Design review of a minibinder against a plant 3-dehydroquinate synthase domain-containing protein

The target is a 3-dehydroquinate synthase domain-containing protein from Viridiplantae.

Target sequence, possibly a single domain: MDQSVSEASSRAPKIVEVDLGNRSYPIYIGSGLLDQPDLLQRHIHGKRVLVVTNDTVGPLYLDKVTEALTRGNPNVSVESETLMKVFDKAIESRLDRRCTFVALGGGVIGDMCGFAAAAFLRGVNFIQIPTTVMAQVDSSVGGKTGINHPLGKNLIGAFYQPQCVLIDTDTLNTLPDRELASGLAEVVKYGLIRDAEFFEWQEKNMAKLMARDPSALAYAIKRSV

Starting binder: RRRFRRFRDADEFRRYARRALYRAWRPLLFLRRFRDGDDDDDDEELAEEITDRALEALLEAADDDDDDDDDYERRYERVAELAYERYVRRLFRR

Co-folded model of the target and the binder:
Amino acid sequence: MDQSVSEASSRAPKIVEVDLGNRSYPIYIGSGLLDQPDLLQRHIHGKRVLVVTNDTVGPLYLDKVTEALTRGNPNVSVESETLMKVFDKAIESRLDRRCTFVALGGGVIGDMCGFAAAAFLRGVNFIQIPTTVMAQVDSSVGGKTGINHPLGKNLIGAFYQPQCVLIDTDTLNTLPDRELASGLAEVVKYGLIRDAEFFEWQEKNMAKLMARDPSALAYAIKRSV
Amino acid sequence: RRRFRRFRDADEFRRYARRALYRAWRPLLFLRRFRDGDDDDDDEELAEEITDRALEALLEAADDDDDDDDDYERRYERVAELAYERYVRRLFRR
């Protein structure tokens, strides 16, 4: 079997390359990835970063993300903002075309931040750091971004690819059991419909996944993307 | 390489699809225990009814003499998707 599922290699990222020609990008999957600043920093080409997050996830991980973005890179400055104020903050901060938006949160943050990145100055770079299982398995297969309107879903959006997706499965340790279970139900759907061997593995390993075993989580997420 | 099982006729496909869908409920029933307000004593009965209704609906659609191909893998995928989307997904909504 894949040695990356073993305990000994749980800290090295699994890498899934999304092959989209000149818009190809890596998905990094593993435990403790926010402690490896090189992964994010290789995708920061300018000096300014705007981290887009919410009141739940920001207090949990914003400081760690900021440290990863700036450690060993003193010329990079980081701003942060809630989703509703992204354009205001970007304009007030005088961000230029080389800035990078970072979506730190669940699927709503990822979709709207990607849309904001596509629209701001007609396109700036963005990175996804999904912190829910549902976002890790869904939004990590990138491209579709958007916002919902009260009168309709999927009416406002864009196709726009990230520079990378960083899935640190340690962020699932603070995800409530209820939300973890909902995301894992989508993993069961994938195995049931698309991957019978993976479904058989899930039957034997679902308790490990709910216990947030790092190797089991990384394997399941990689197999789902 | 994934190898989907080949079926001789629609009855063999029906039995396979029913068993596979019902089997999927075991991990989903385990996951449902982590949702607020779930009712464990009704879970298995609900799972059986959802499976039967999804399968019945799909097989009724296939009974109109339009047996255009024997792509049972695609039929299974459609039945599984219908069962999840119509009957399962809302049990895990926030």
């Amino acid at each position: 079997m894949d040695q990356s599922v073993s305990e000994a290699s749980s800290r090295a990222p699994k890498i899934v390359e999304v092959d989209l020609g000149n818009r190809s990008y890596p998905i990094y999957i593993g435990s403790g990835l926010l402690d490896q600043p090189d992964l994010l920093q290789r995708h920061i080409h300018g000096k300014r970063v705007l981290v887009v997050t919410n009141d739940t996830v920001g207090p949990l991980y914003l400081d760690k993300v900021t440290e990863a973005l700036t450690r060993g890179n003193p010329n990079v400055s980081v701003e942060s903002e809630t989703l509703m104020k992204v354009f205001d903050k970007a304009i007030e901060s005088r961000l230029d075309r080389r800035c990078t938006f970072v979506a730190l949160g669940g699927g709503v943050i990822g979709d709207m931040c990607g849309f904001a990145a596509a629209a701001f100055l007609r396109g700036v770079n963005f990175i996804q750091i999904p912190t829910t299982v549902m976002a890790q398995v869904d939004s990590s297969v990138g491209g579709k971004t958007g916002i919902n309107h009260p009168l309709g879903k999927n009416l406002i959006g864009a196709f726009y690819q990230p520079q990378c997706v960083l899935i640190d499965t340690d962020t699932l340790n603070t995800l409530p059991d209820r939300e973890l279970a909902s995301g894992l139900a989508e993993v069961v759907k994938y195995g049931l419909i698309r991957d019978a061997e993976f479904f058989e593995w899930q039957e034997k390993n679902m308790a490990k996944l709910m216990a947030r075993d790092p190797s089991a989580l990384a394997y399941a997420i990689k197999r789902s993307v | 390489r994934r190898r989907f099982r080949r079926f001789r006729d629609a009855d063999e496909f029906r039995r396979y699809a029913r068993r596979a869908l019902y089997r999927a409920w075991r991990p989903l029933l385990f996951l449902r225990r982590f949702r607020d307000g779930d009712d464990d004593d009704d879970d298995e009965e609900l799972a059986e009814e959802i499976t039967d209704r999804a399968l019945e609906a799909l097989l009724e659609a296939a009974d109109d003499d339009d047996d255009d191909d024997d792509d049972y893998e695609r039929r299974y995928e459609r039945v599984a998707e219908l069962a999840y989307e119509r009957y399962v997904r809302r049990l895990f909504r926030r």

All structures and outcomes here are computed rather than measured, with each effect drawn from a comparison of predicted interfaces.

The first round makes Arg2Leu/Leu31Asn/Arg35Gln in the starting binder, which serves as the baseline. Loop residue Arg2 grazes the target's Arg194. On helix 1, Leu31 sits among target Ala181, Leu184, Ala185, Met206 and Met210, while Arg35 lies against the like-charged Arg178 and hydrogen-bonds to Ser182. The combination is likely a large setback. The binder can no longer be placed with confidence. A polar asparagine in a hydrophobic patch is a plausible cause, though the other changes may contribute.

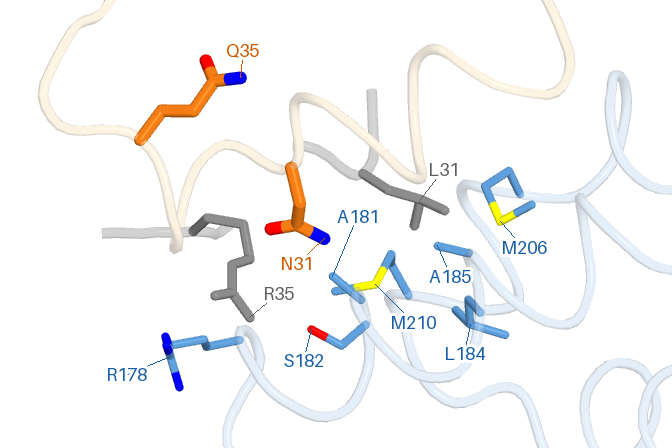
Leu31Asn and Arg35Gln (old side chains gray, new ones orange) beside target residues in blue, including Arg178, Ser182, Leu184 and Met206. Throughout, dashed lines are the polar contacts of just the one model drawn; the text follows the consensus of the predictions, so the two can differ.

Arg23Gln/Leu28Phe/Phe34Met falls entirely within helix 1. Arg23 rests on target Phe199 and forms a salt bridge with Glu203, Leu28 meets target Ala185 and Val188, and Phe34 meets target Asp177 and Met210. Under this variant, interaction with the target is predicted to be strongly disfavored. No reliable complex emerges, and losing the salt bridge or crowding position 28 could each be responsible.

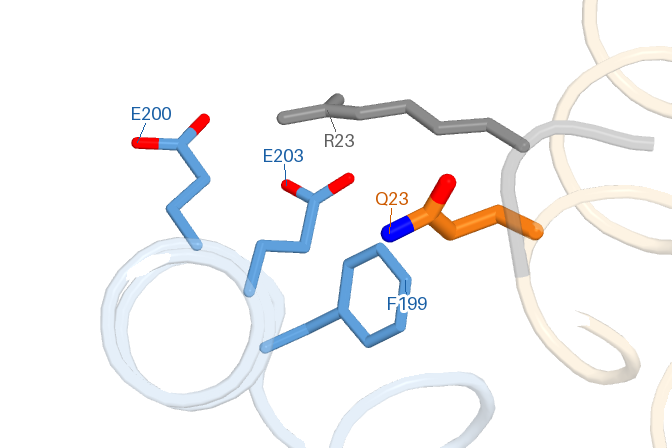
Arg23Gln with target Phe199, Glu200 and Glu203.

Tyr84Asn/Phe92Gln moves to helix 3. Tyr84 lies on target Ala185, Glu186 and Lys189 and hydrogen-bonds to the glutamate. Phe92 covers target Ser182 and Ala185, with its backbone hydrogen-bonded to the serine. The pair likely disfavors complex formation by a wide margin. The binder's position becomes uncertain, perhaps because small amides cannot replace the broad packing surface of aromatic rings.

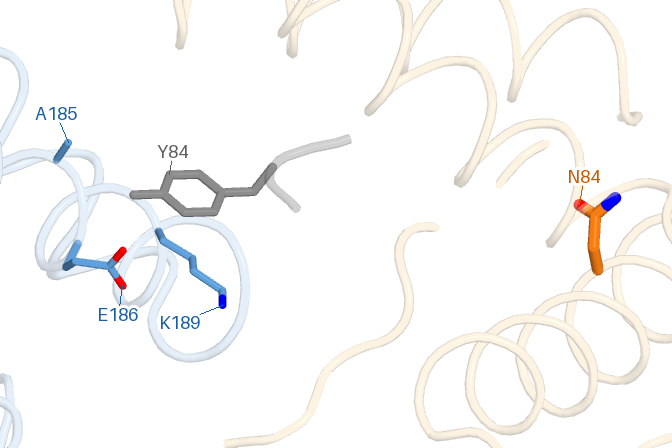
Tyr84Asn with target Ala185, Glu186 and Lys189.

Arg35Glu/Phe92Trp reverses the binder's charge next to target Arg178 and enlarges the ring over target Ser182 and Ala185. The change is predicted to hurt binding badly, and it yields no dependable pose. A glutamate might seem a natural partner for Arg178, but any benefit may be outweighed by losing the contacts of Arg35 or by the bulk of tryptophan.

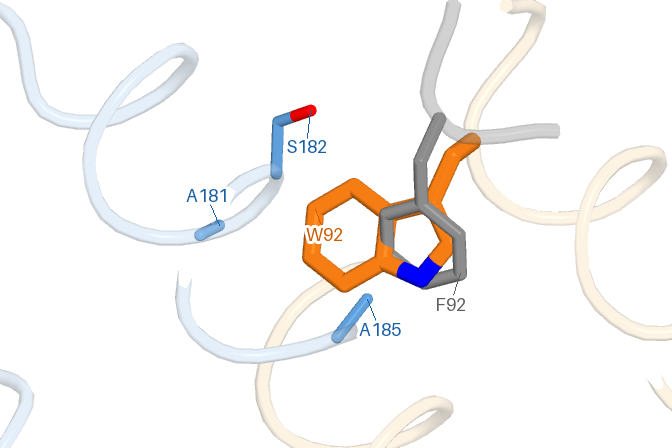
Phe92Trp with target Ala181, Ser182 and Ala185.

Next comes Leu28Lys/Glu77Pro/Arg94His. Leu28 contacts target Ala185 and Val188, Glu77 on helix 3 leans on target Ile193, and the terminal Arg94 brushes target Arg178. The resulting complex is likely far looser than with the baseline. Its geometry is unresolved, but lysine would put a charge against nonpolar side chains, and proline could distort helix 3.

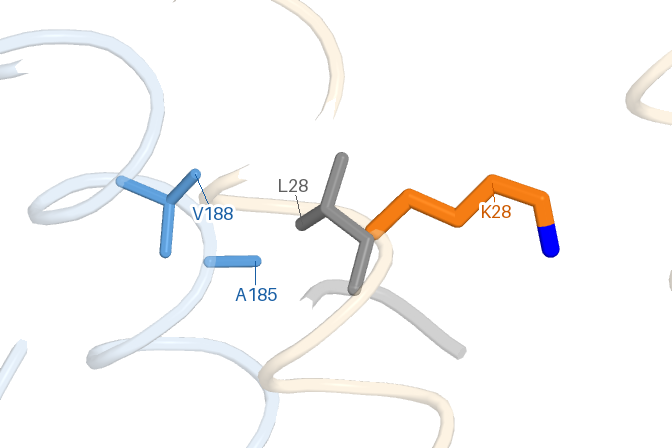
Leu28Lys with target Ala185 and Val188.

Leu28Gln/Glu85Ser/Arg93Asn replaces the same leucine along with two helix 3 residues. Glu85 forms a salt bridge with target Lys189, and Arg93 has no consistent partner. This set is likely a major setback. The prediction settles on no clear arrangement. Weaker hydrophobic packing at position 28 and the missing salt bridge are both reasonable explanations.

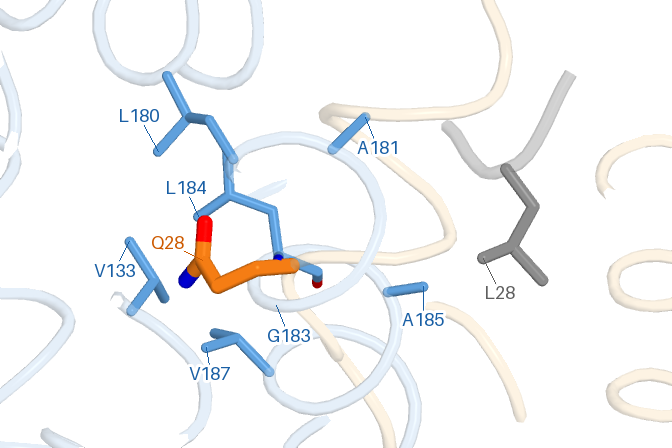
Leu28Gln with target residues including Ala181, Leu184 and Ala185.

Phe30Trp/Phe34Met alters the helix 1 rings that share target Met210. Phe30 also contacts the target's Met206 and Ala207, and Phe34 its Asp177. Under this variant, interaction is expected to be disfavored, though less severely than in the preceding rounds. Placement is again unreliable. Both replacements are hydrophobic, which suggests that shape matters here as well.

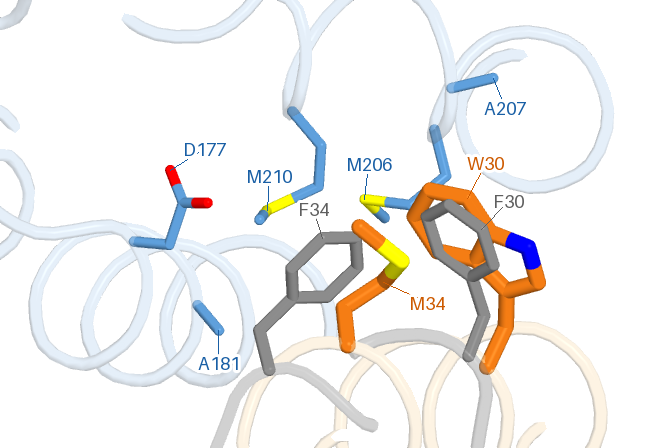
Phe30Trp/Phe34Met with target Asp177, Met206, Ala207 and Met210.

Arg23Glu on its own reverses the charge of the binder residue that lies on target Phe199 and pairs with Glu203. It likely disfavors complex formation. There is no trustworthy pose to inspect, but the simplest reading is that attraction to Glu203 has turned into repulsion.

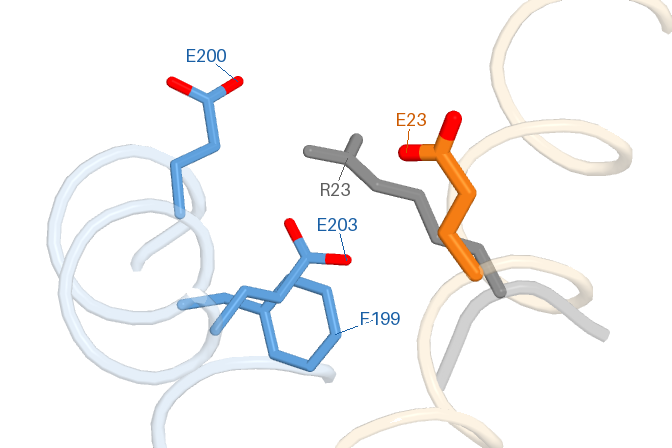
Arg23Glu with target Phe199, Glu200 and Glu203.

Arg89Met/Arg94Lys changes arginines near the binder's C terminus that only skim target Glu186 and Arg178, respectively. The change is predicted to be roughly neutral for binding and is not kept. Neither new residue holds a contact, and binder Tyr84 stops packing against Glu186. These arginines appear to contribute little in this baseline.

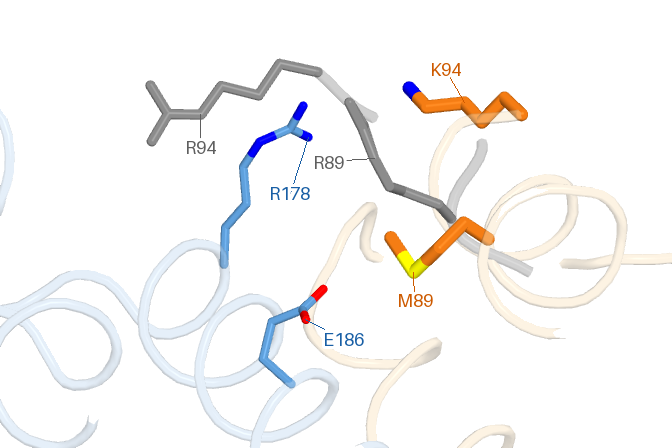
Arg89Met/Arg94Lys with target Arg178 and Glu186.

Ala20Ser adds a hydroxyl to a helix 1 residue just within reach of target Leu192. The complex is likely about as tight as with the baseline, so alanine stays. Serine makes the same glancing contact, consistent with a position on the rim of the interface.

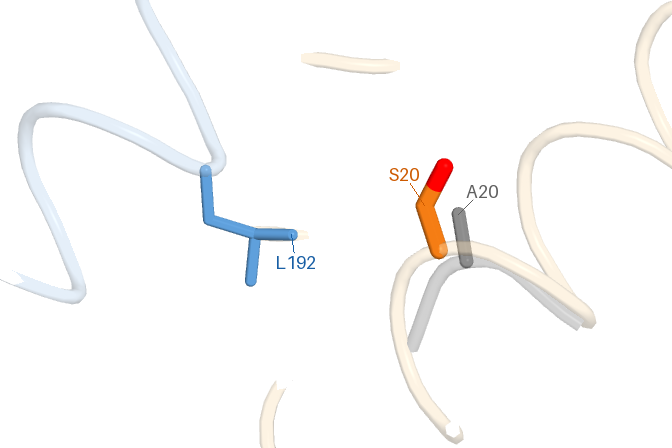
Ala20Ser with target Leu192.

Arg2Asp reverses the charge of the binder loop residue that grazes target Arg194. It is likely a wash and is set aside. The aspartate finds no lasting partner, perhaps because it is too short to reach Arg194.

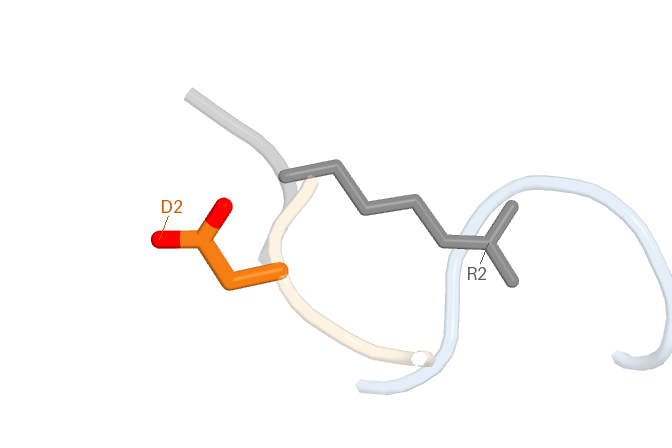
Arg2Asp, with no target residue near enough to draw.

Leu31Met exchanges the branched binder side chain among target Ala181, Leu184, Ala185, Met206 and Met210 for a longer, flexible one. Under this variant, interaction is predicted to be heavily disfavored. The binder loses its well-defined placement after this single conservative change, suggesting that the site depends on leucine's shape. Losing the leucine may therefore have been enough to explain the first round.

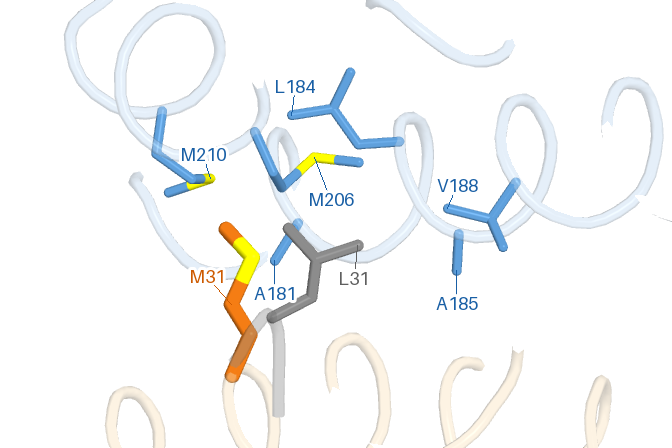
Leu31Met with target Ala181, Leu184, Ala185, Val188, Met206 and Met210.

Pro27Ile replaces a helix 1 proline that sits against target Val188 and Phe199. It likely favors complex formation and becomes the new baseline. Ile27 contacts target Phe199, Glu203 and Met206, while binder Tyr76 gains packing on target Leu192. The larger side chain probably fills this mostly hydrophobic surface better, and restoring a backbone NH may steady the helix.

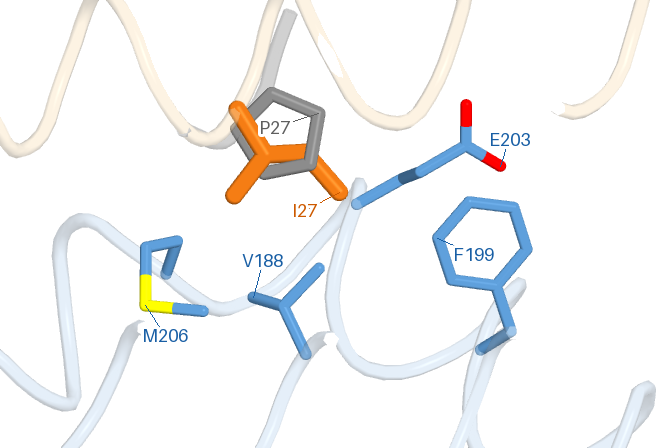
Pro27Ile with target Val188, Phe199, Glu203 and Met206.

On that baseline, Ala20Gln/Arg32Leu/Phe34Arg changes helix 1 again. Ala20 lightly touches target Leu192 and Phe199, Arg32 has no regular contact, and Phe34 lies on target Asp177 and Met210. The change is predicted to help binding, and all three substitutions are carried forward. Gln20 stays marginal, Leu32 does not engage the target, and Arg34 keeps only Met210. Binder Ile27 adds target Val188 and Gln202, while packing on target Ala181 passes from binder Leu31 to Arg35. The helix may be seated slightly differently, but no single change can be credited.

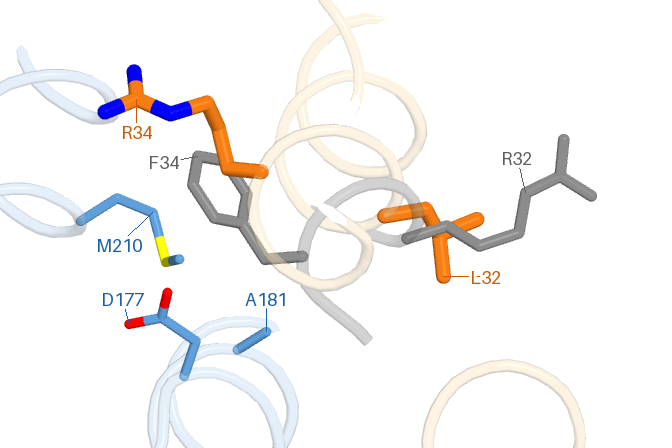
Phe34Arg and Arg32Leu with target Asp177, Ala181 and Met210.

Arg34Phe/Val79Ile/Arg90Tyr restores the ring where Arg34 touches target Met210, and changes two helix 3 residues that lack stable target contacts. This complex is likely looser than with the baseline, and the set is dropped. Phe34 regains target Asp177, and binder Arg2 forms salt bridges with target Asp195 and Glu197, but binder Arg35 and Phe92 both lose target Ala181. That loss may outweigh the gains. The result fits a preference for arginine at position 34 without isolating it.

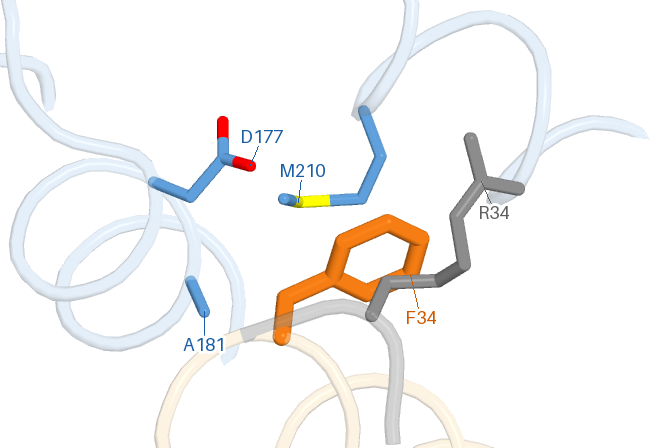
Arg34Phe with target Asp177, Ala181 and Met210.

Tyr76Trp/Tyr84Phe swaps two aromatics on helix 3. Tyr76 hydrogen-bonds to the backbone of target Leu192, while Tyr84 hydrogen-bonds to target Glu186 and rests on Lys189. The pair is likely an improvement and is kept. Trp76 retains the backbone bond and packs against Leu192, and Phe84 lies on target Val188 and Lys189. Binder Arg89 now forms a salt bridge with Glu186, and the Phe92 backbone bonds to target Ser182, although binder Phe30 and Ala80 lose target Met210 and Leu192, respectively. Better nonpolar packing, with Arg89 standing in for the lost hydroxyl, could explain the joint gain.

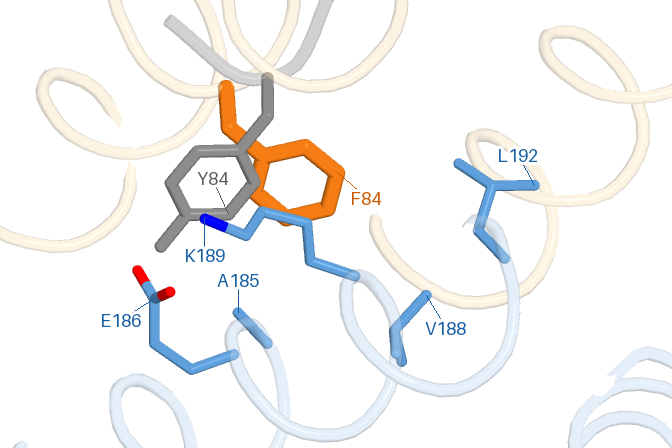
Tyr84Phe with target Ala185, Glu186, Val188, Lys189 and Leu192.

The best design overall carries Ala20Gln/Pro27Ile/Arg32Leu/Phe34Arg/Tyr76Trp/Tyr84Phe. Its interface is confidently modelled, and it is predicted to bind far better than the starting binder.

Final binder: RRRFRRFRDADEFRRYARRQLYRAWRILLFLLRRRDGDDDDDDEELAEEITDRALEALLEAADDDDDDDDDYERRWERVAELAFERYVRRLFRR

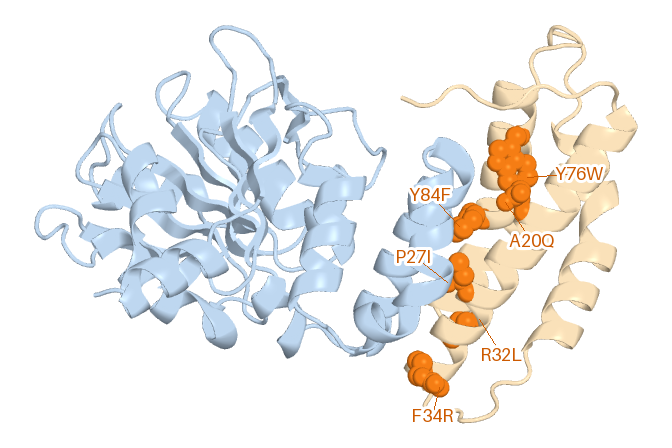
The final complex, with the target pale blue, the binder pale orange and side chains that differ from the start as orange spheres.

The predictions favor a binder whose helix 1 lays well-fitted hydrophobic side chains along target Leu184, Ala185, Val188, Phe199 and Met206. The clearest evidence, from single changes, supports isoleucine at binder position 27, leucine at 31 and, alongside them, arginine at 23 opposite target Glu203. Leu28, Phe30, Arg34 and Arg35 are also worth keeping, though they were tested only in combinations.

On helix 3 the predictions favor aromatics, again on evidence from combined changes: tryptophan at 76 against target Leu192, phenylalanine at 84 against Val188 and Lys189, and phenylalanine at 92 over Ala181, Ser182 and Ala185. Around them, the final model pairs binder Glu77, Glu81 and Arg89 with target Arg194, Lys189 and Glu186, respectively. Binder positions 2, 20 and 94 appear more forgiving. The predictions argue against a negative charge at 23, polar replacements for the packing leucines and for the rings at 84 and 92, and assuming that one hydrophobic residue can stand in for another, above all at position 31.